Biochemist: The target is a DUF4398 domain-containing protein from a candidate division NC10 bacterium, and the binder is a nanobody. Both chains are numbered sequentially from their first residue.
Target sequence: MGPAMTEEERAKKTAHLENSRTLGEQAYDDMYEKAHSPSAATACYNNAKEAFYAAINAANELGLTDEARRLEARLQHIKAVFRNQFP
Starting nanobody: QVQLVESGGGLVQAGGSLRLSCAASGRTDDILRLGWFRQAPGKERDIVAAINIYTGSTYYADSVKGRFTISRDNAKNTVYLQMNSLKPEDTAVYYCNARVEDYERPILIESWGQGTQVTVSS

Computed backbone of the complex, before any changes:
């Protein structure tokens, strides 16, 4: 093992991945909850995107290629929902 | 489509307990959030509790925190509301709700059960 990520560093990044995914899913759910307010819904949507980008980045840094691909597909679905259902 | 059927409502004395169940059927893999709402006579329908399927995170209205617990059985597509220390002000029709992914349009939609009456007598 070269100067690669330590076990502790890997655990921290795995926790960051899971926290970011959780924040992204919560923001997506909140986006729908706030549908009556375009500005609030857009803020939730932006928060969801930011969290999913962080999760995808963490998955890639961990070498979790299948997980990164699933997160990217999830994010694309969320973007499509926002375009179709929210002005 | 997702169909929701509630059960477990009834009449109970103040301080008592009830357990509500909601069975989901149809496209249950498309559900992202399950929850319970209630509507008392003359009032609007208000959220009681919810659970996000993707995160497992739960939400409770302030009026029920510490007394009510939402849970689910993944194998049975069933969500439960354990209601302890019931008060007369908990009297309402309780509705199961699902927030559902429509992957084809795509959009989010909601499905509702028909409701179950809970009556708490003093």
């Amino acid at each position: 093992m070269g100067p690669a990520m330590t076990e502790e560093e890997r655990a921290k990044k795995t926790a960051h991945l899971e926290n970011s995914r959780t924040l992204g899913e919560q923001a997506y759910d909140d986006m729908y909850e706030k549908a009556h307010s375009p500005s609030a819904a857009t803020a939730c949507y932006n928060n969801a995107k930011e969290a999913f980008y962080a999760a995808i980045n963490a998955a890639n840094e961990l070498g979790l290629t299948d997980e990164a691909r699933r997160l990217e597909a999830r994010l694309q679905h969320i973007k499509a929902v926002f375009r179709n259902q929210f002005p | 489509q997702v169909q929701l059927v509630e059960s477990g409502g009834g009449l109970v004395q103040a301080g008592g307990s009830l357990r509500l169940s909601c069975a989901a059927s149809g496209r249950t893999d498309d559900i992202l959030r399950l929850g319970w709402f209630r509507q008392a006579p003359g009032k609007e329908r208000d959220i009681v509790a919810a659970i996000n399927i993707y995160t497992g995170s739960t939400y409770y209205a302030d009026s029920v925190k510490g007394r009510f617990t939402i849970s689910r059985d993944n194998a049975k597509n069933t969500v439960y509301l354990q209601m302890n220390s019931l008060k007369p002000e908990d009297t309402a029709v309780y509705y199961c709700n699902a927030r559902v992914e429509d992957y084809e349009r795509p959009i989010l939609i909601e499905s509702w059960g028909q409701g179950t009456q809970v009556t708490v007598s003093s």
Where do they meet?

Structural biologist: On a helical face of the target, running from R21 through E33 and from R74 to Q85. It mixes acids (E25, D29, E33), a base (R74), aromatics (Y28, Y32) and small or greasy residues (A80, V81). The nanobody's CDR3 supplies most of the modelled contacts, helped by CDR1 and CDR2. The structures are computed, and so is every verdict on whether a replacement helps, hurts or leaves binding unchanged; nothing here is measured.

Biochemist: Begin in CDR3, with R105Y on the starting design. What happens?

Structural biologist: R105Y is predicted to be badly damaging, so the starting design remains the running best. The backbone of R105 hydrogen-bonds to the target's N84. With tyrosine, that bond is gone and only packing against N84 remains. The bulky ring probably doesn't let the loop keep its backbone contact.

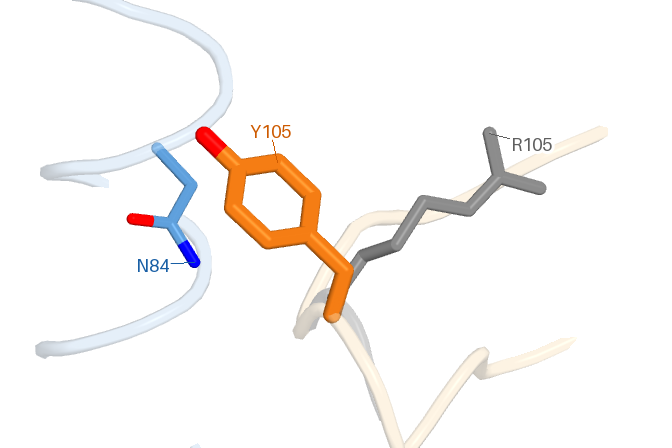
Close-up of R105Y beside the target's N84, with the old side chain gray, the new one orange and the target residue blue. These views use one predicted model apiece and draw its polar contacts as dashes; the description keeps to bonds found in a majority of the models.

Biochemist: Next, I109F, near the end of CDR3?

Structural biologist: I109F is computed to be favorable, and it becomes the running best. Yet position 109 only grazes the target's Y32, before and after. The one listed gain is nearby, where P106 now also packs on N84. A larger aromatic side chain may help settle the loop, but the direct contacts don't explain the improvement.

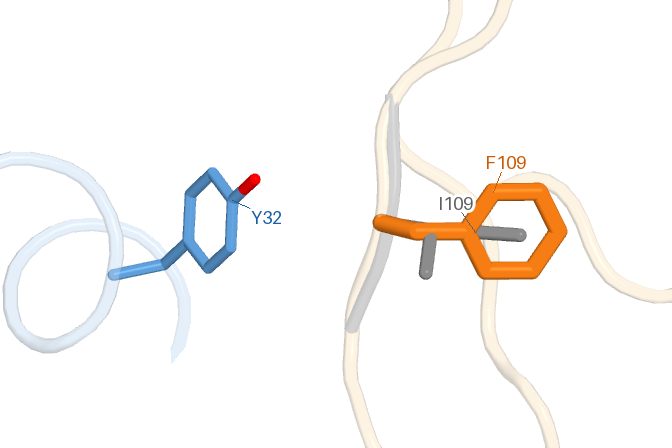
Close-up of I109F near the target's Y32.

Biochemist: Now R99N plus I107L, both in CDR3?

Structural biologist: Predicted binding is far weaker, and the running best stands. R99 forms salt bridges with the target's D29 and E33, bonds to D29's backbone and packs on Y32; I107 packs on Q85. The modelled complex is too uncertain to show what replaces these contacts. Asparagine has no charge to offer the two acids, a likely problem, though this pair can't separate the two replacements.

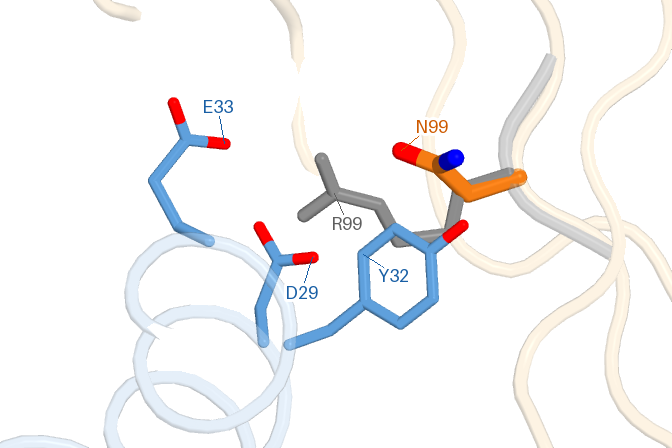
Close-up of R99N, laid onto the earlier design's pose, with the target's D29, Y32 and E33.

Biochemist: What about R99M alone?

Structural biologist: R99M is also computed to be highly unfavorable, so it is not carried forward. This variant isolates position 99. Methionine is long and flexible but uncharged, so it cannot replace the salt bridges to D29 and E33. That loss is the likeliest reason, although the model again gives no dependable arrangement to inspect.

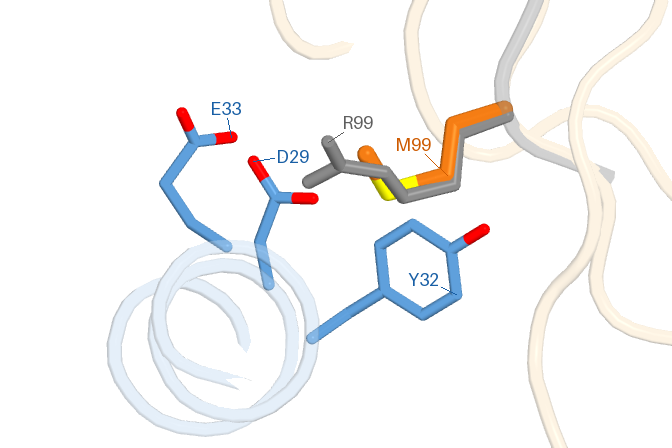
Close-up of R99M, laid onto the earlier design's pose, with the target's D29, Y32 and E33.

Biochemist: And E101L, two residues along?

Structural biologist: That is predicted to be severely damaging; the running best is unchanged. E101 pairs with the target's R74, hydrogen-bonds to Y28 and H77, and packs on Y28. Leucine can offer grease but neither charge nor side-chain hydrogen bonds, which probably leaves those polar partners unsatisfied. Its own contacts can't be read reliably.

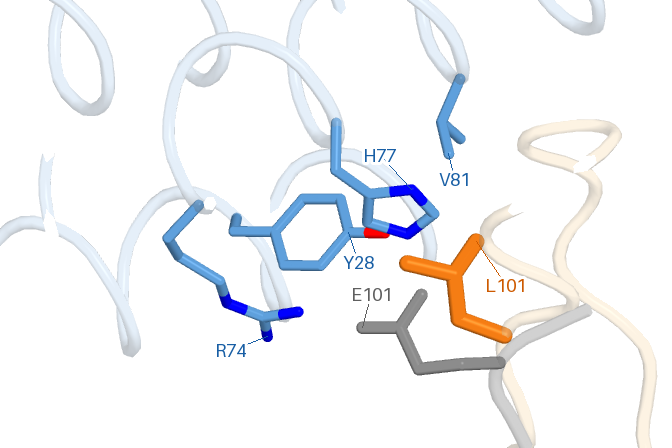
Close-up of E101L, laid onto the earlier design's pose, with the target's Y28, R74, H77 and V81.

Biochemist: Consider Y54I in CDR2, together with E101D and L108I in CDR3.

Structural biologist: Predicted binding drops sharply, and the trio is set aside. Y54 packs on the target's E25 and R74, while L108 packs on Y28 and Y32 and its backbone bonds to Q85. Isoleucine at 54 gives up an aromatic ring, a possible cost. Aspartate at 101 keeps the acid, but with three replacements and no trustworthy pose, blame can't be assigned.

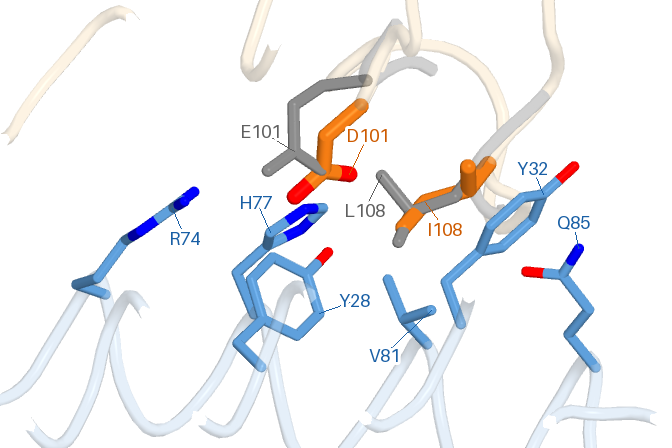
Close-up of L108I and E101D, laid onto the earlier design's pose, with the target's Y28, Y32, R74, H77, V81 and Q85.

Biochemist: How does F109I plus E110D compare?

Structural biologist: It is computed to be unfavorable, plainly but not drastically, so F109 and E110 stay. D110 still packs on the target's Y32 and even adds a hydrogen bond to it, and L32 gains packing on Y28. Against that, P106 loses its packing on N84. Swapping an aromatic at 109 for a smaller side chain may contribute, but the pair doesn't isolate it.

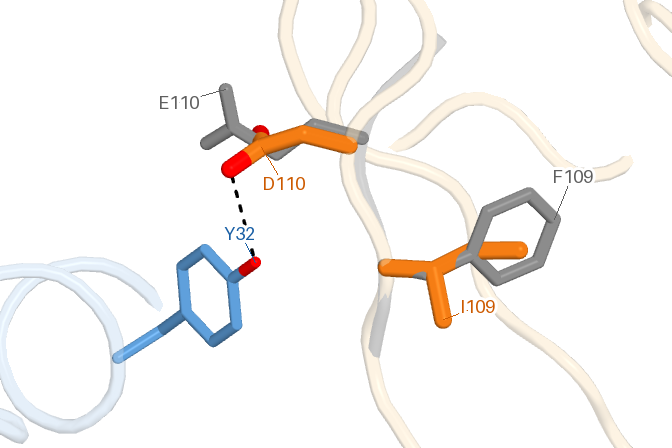
Close-up of E110D and F109I with the target's Y32.

Biochemist: Then I107F, again with E110D?

Structural biologist: This variant is predicted to be strongly damaging, and the running best holds. I107 packs on the target's Q85 and E110 on Y32, but the new complex isn't modelled clearly enough to say what either replacement does. Phenylalanine may be too large for the place isoleucine occupies. That remains tentative, because E110D came along with it.

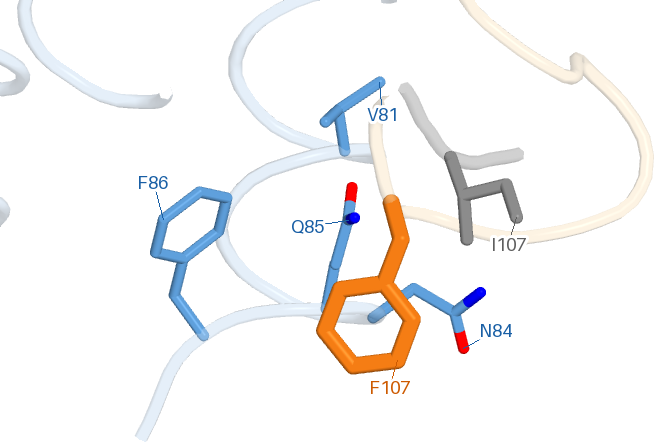
Close-up of I107F, laid onto the earlier design's pose, with the target's V81, N84, Q85 and F86.

Biochemist: Try Y103P, in the middle of CDR3.

Structural biologist: Much weaker predicted binding, so Y103 is retained. The tyrosine packs on the target's H77; proline makes no lasting contact, and R105's backbone bond to N84 disappears as well. New contacts from L32 to Y28 and S57 to Q26 don't compensate. Proline removes the aromatic ring and stiffens the backbone, either of which could be to blame.

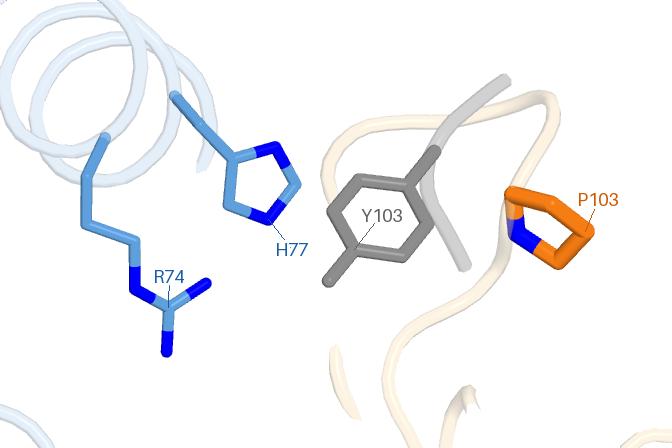
Close-up of Y103P with the target's R74 and H77.

Biochemist: What does E110K do?

Structural biologist: E110K is computed to be very unfavorable, and the running best stays put. Lysine still packs on the target's Y32, as glutamate does. R33 even gains a salt bridge with D29, and R99 packs on E33, while L32 shifts its packing from D29 to Y28. The listed contacts don't account for so large a loss; the reversed charge is a plausible suspect.

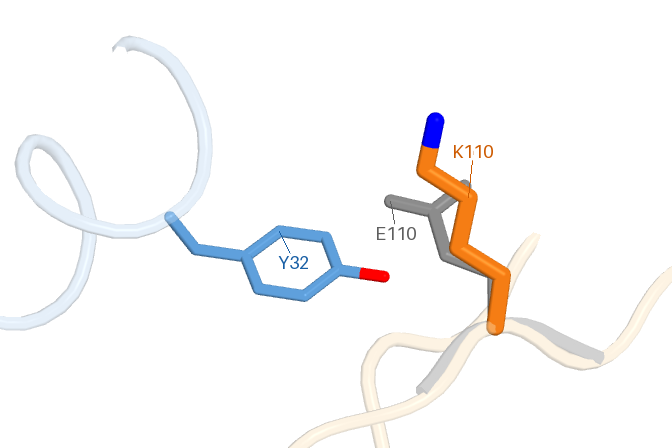
Close-up of E110K with the target's Y32.

Biochemist: Now Y54R in CDR2 plus E101D in CDR3.

Structural biologist: This pair is predicted to be advantageous and becomes the running best. R54 keeps the packing on the target's E25 and R74, adds a salt bridge with E25, and its backbone bonds to R21, though its charge sits close to the like-charged R74. D101 preserves the salt bridge with R74 and the bonds to Y28 and H77, while also packing on H77. Y103 gains a bond to R74, and L108 reaches V81. Opposite charges plausibly help at both sites, but credit belongs to the pair.

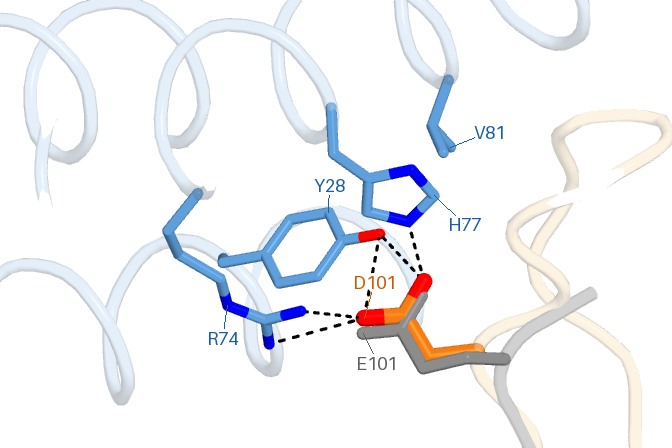
Close-up of E101D with the target's Y28, R74, H77 and V81.

Biochemist: Next come L34I in CDR1, R54I in CDR2 and F109V in CDR3, all together.

Structural biologist: The combination is predicted to be heavily damaging; none of it is kept. L34 has no steady target contact, and F109 only grazes Y32. R54 has more to lose, since isoleucine can't form its salt bridge with E25. That is a reasonable suspicion rather than a finding, as the pose is unreliable and three positions changed.

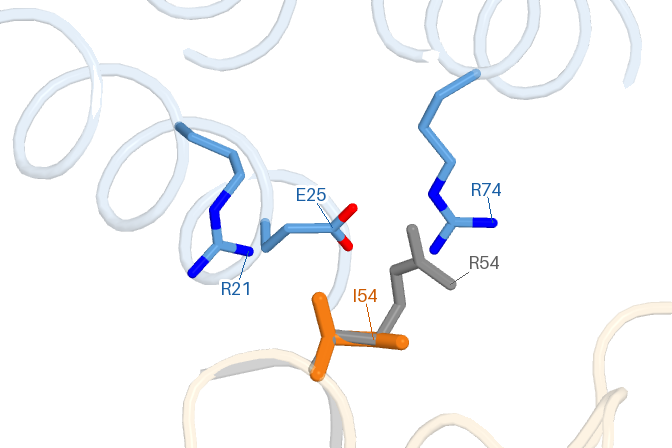
Close-up of R54I, laid onto the earlier design's pose, with the target's R21, E25 and R74.

Biochemist: And R99N, Y103A and I107L in CDR3?

Structural biologist: Predicted binding is again far weaker, leaving the running best in place. R99 bridges to the target's D29 and E33, Y103 packs on H77 and bonds to R74, and I107 packs on Q85. Asparagine lacks the charge and alanine lacks the ring, so both probably cost something. Their shares can't be divided, and no clear pose emerges.

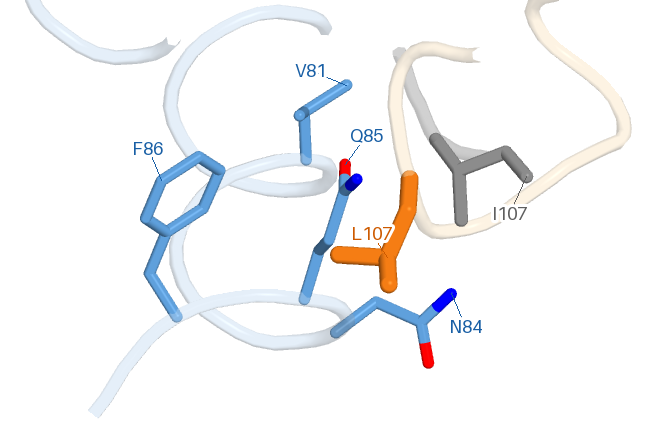
Close-up of I107L, laid onto the earlier design's pose, with the target's V81, N84, Q85 and F86.

Biochemist: How about D101P plus L108I?

Structural biologist: Computed to be deeply unfavorable, this pair is dropped. D101 holds a salt bridge with the target's R74 and bonds to Y28 and H77. Proline has no acid to maintain them, which likely hurts. L108I changes a greasy side chain that packs on Y28, Y32 and V81, but its own effect is hidden here, and the modelled arrangement is uncertain.

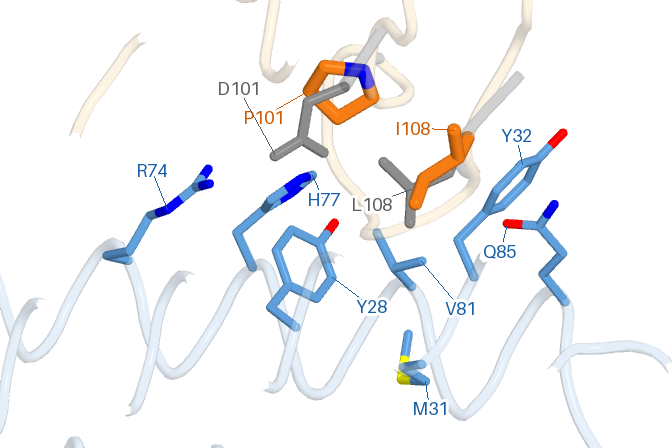
Close-up of L108I and D101P, laid onto the earlier design's pose, with the target's Y28, M31, Y32, R74, H77, V81 and Q85.

Biochemist: D102L, P106G and L108Y, also in CDR3?

Structural biologist: The trio is predicted to be very damaging, and the running best survives. D102 merely brushes the target's H77. P106 packs on A80, V81 and N84, and L108 packs on Y28, Y32 and V81. Glycine removes a side chain and tyrosine adds bulk and polarity, so either could disturb this greasy patch. Without a dependable pose, the culprit stays unknown.

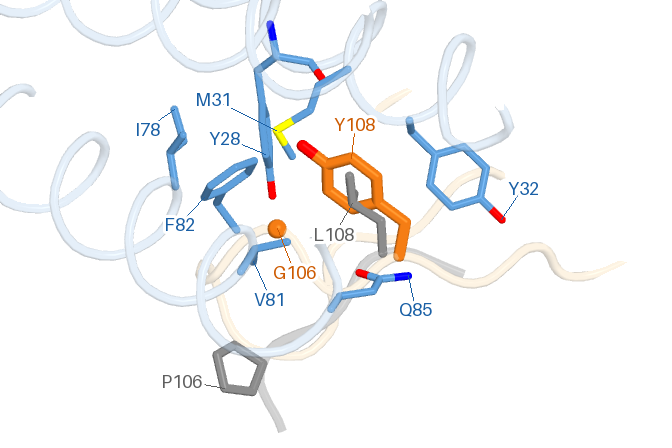
Close-up of L108Y and P106G, laid onto the earlier design's pose, with the target's Y28, M31, Y32, I78, V81, F82 and Q85.

Biochemist: Take L32F in CDR1, S57R in CDR2 and L108I in CDR3.

Structural biologist: Together they are computed to be favorable, and this variant is the new running best. F32 packs on the target's Y28 and D29, as L32 does; R57 still only skims Q26; I108 keeps L108's packing and its backbone bond to Q85. P106 loses contact with V81. An aromatic facing Y28 may help, but the contacts barely change and don't explain the gain.

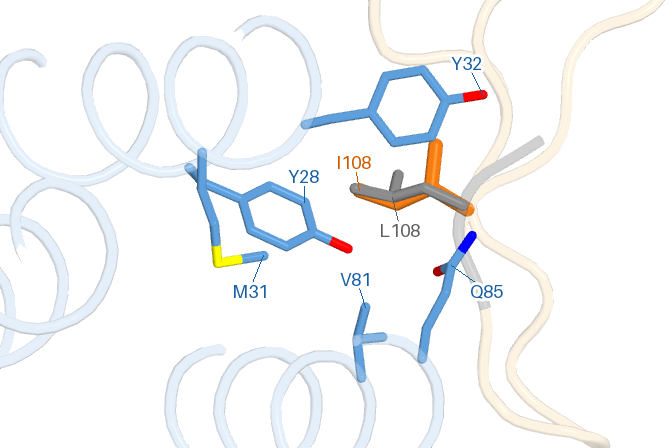
Close-up of L108I with the target's Y28, M31, Y32, V81 and Q85.

Biochemist: Finally, T55V in CDR2 with I108L, which restores leucine in CDR3.

Structural biologist: Predicted binding is weaker by a clear margin, so T55 and I108 remain. V55 packs on the target's T22 and E25 just as threonine does, and L108 repeats every contact of I108. R33 gains a salt bridge with D29 and R57 a hydrogen bond to Q26, yet the variant still loses. Valine's missing hydroxyl might matter beside polar neighbors, but the contacts leave the result unexplained.

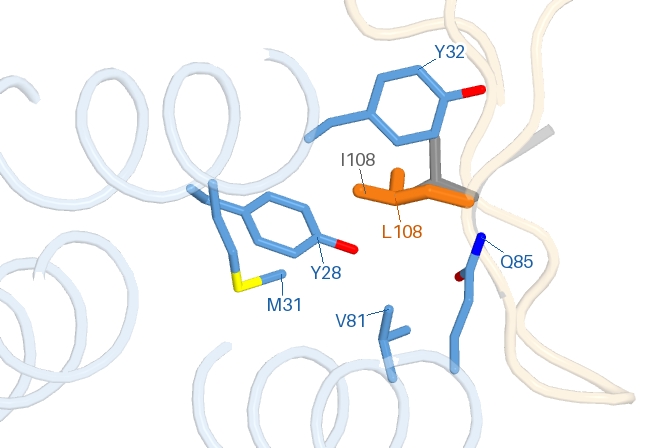
Close-up of I108L with the target's Y28, M31, Y32, V81 and Q85.

Biochemist: Which design finishes as the overall best?

Structural biologist: The one carrying L32F, Y54R, S57R, E101D, L108I and I109F. Its predicted binding is far stronger than the starting design's, and its interface is modelled with confidence.
Final nanobody: QVQLVESGGGLVQAGGSLRLSCAASGRTDDIFRLGWFRQAPGKERDIVAAINIRTGRTYYADSVKGRFTISRDNAKNTVYLQMNSLKPEDTAVYYCNARVDDYERPIIFESWGQGTQVTVSS

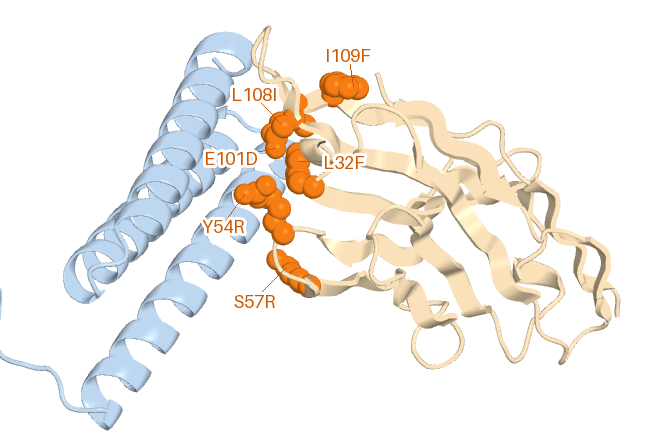
The whole final complex, with the target pale blue, the binder pale orange and the side chains that differ from the start shown as orange spheres.

Biochemist: So what does this target want from a binder?

Structural biologist: The predictions favor matching its charges first. Position 99 needs a positive side chain for D29 and E33: methionine alone fails there, and asparagine fails in both combinations. Position 101 needs an acid for R74, Y28 and H77; leucine fails alone, proline fails in a pair, and aspartate appears in the final design. Arginine at 54 suits E25, though its benefit arrives jointly with E101D.

Around those charges, keep Y103 against H77 and avoid proline there. Keep R105, whose backbone meets N84, and P106, which packs beside it. Position 108 wants a greasy side chain against Y28, Y32 and V81; isoleucine sits in the best design, but its advantage over leucine is never isolated. Isoleucine at 107 is the safe choice beside Q85, since its replacements fail only in company. Phenylalanine is favored at 109 despite slight contact, and lysine should be avoided at 110. Phenylalanine at 32 and arginine at 57 belong to a successful set, without separate proof for either.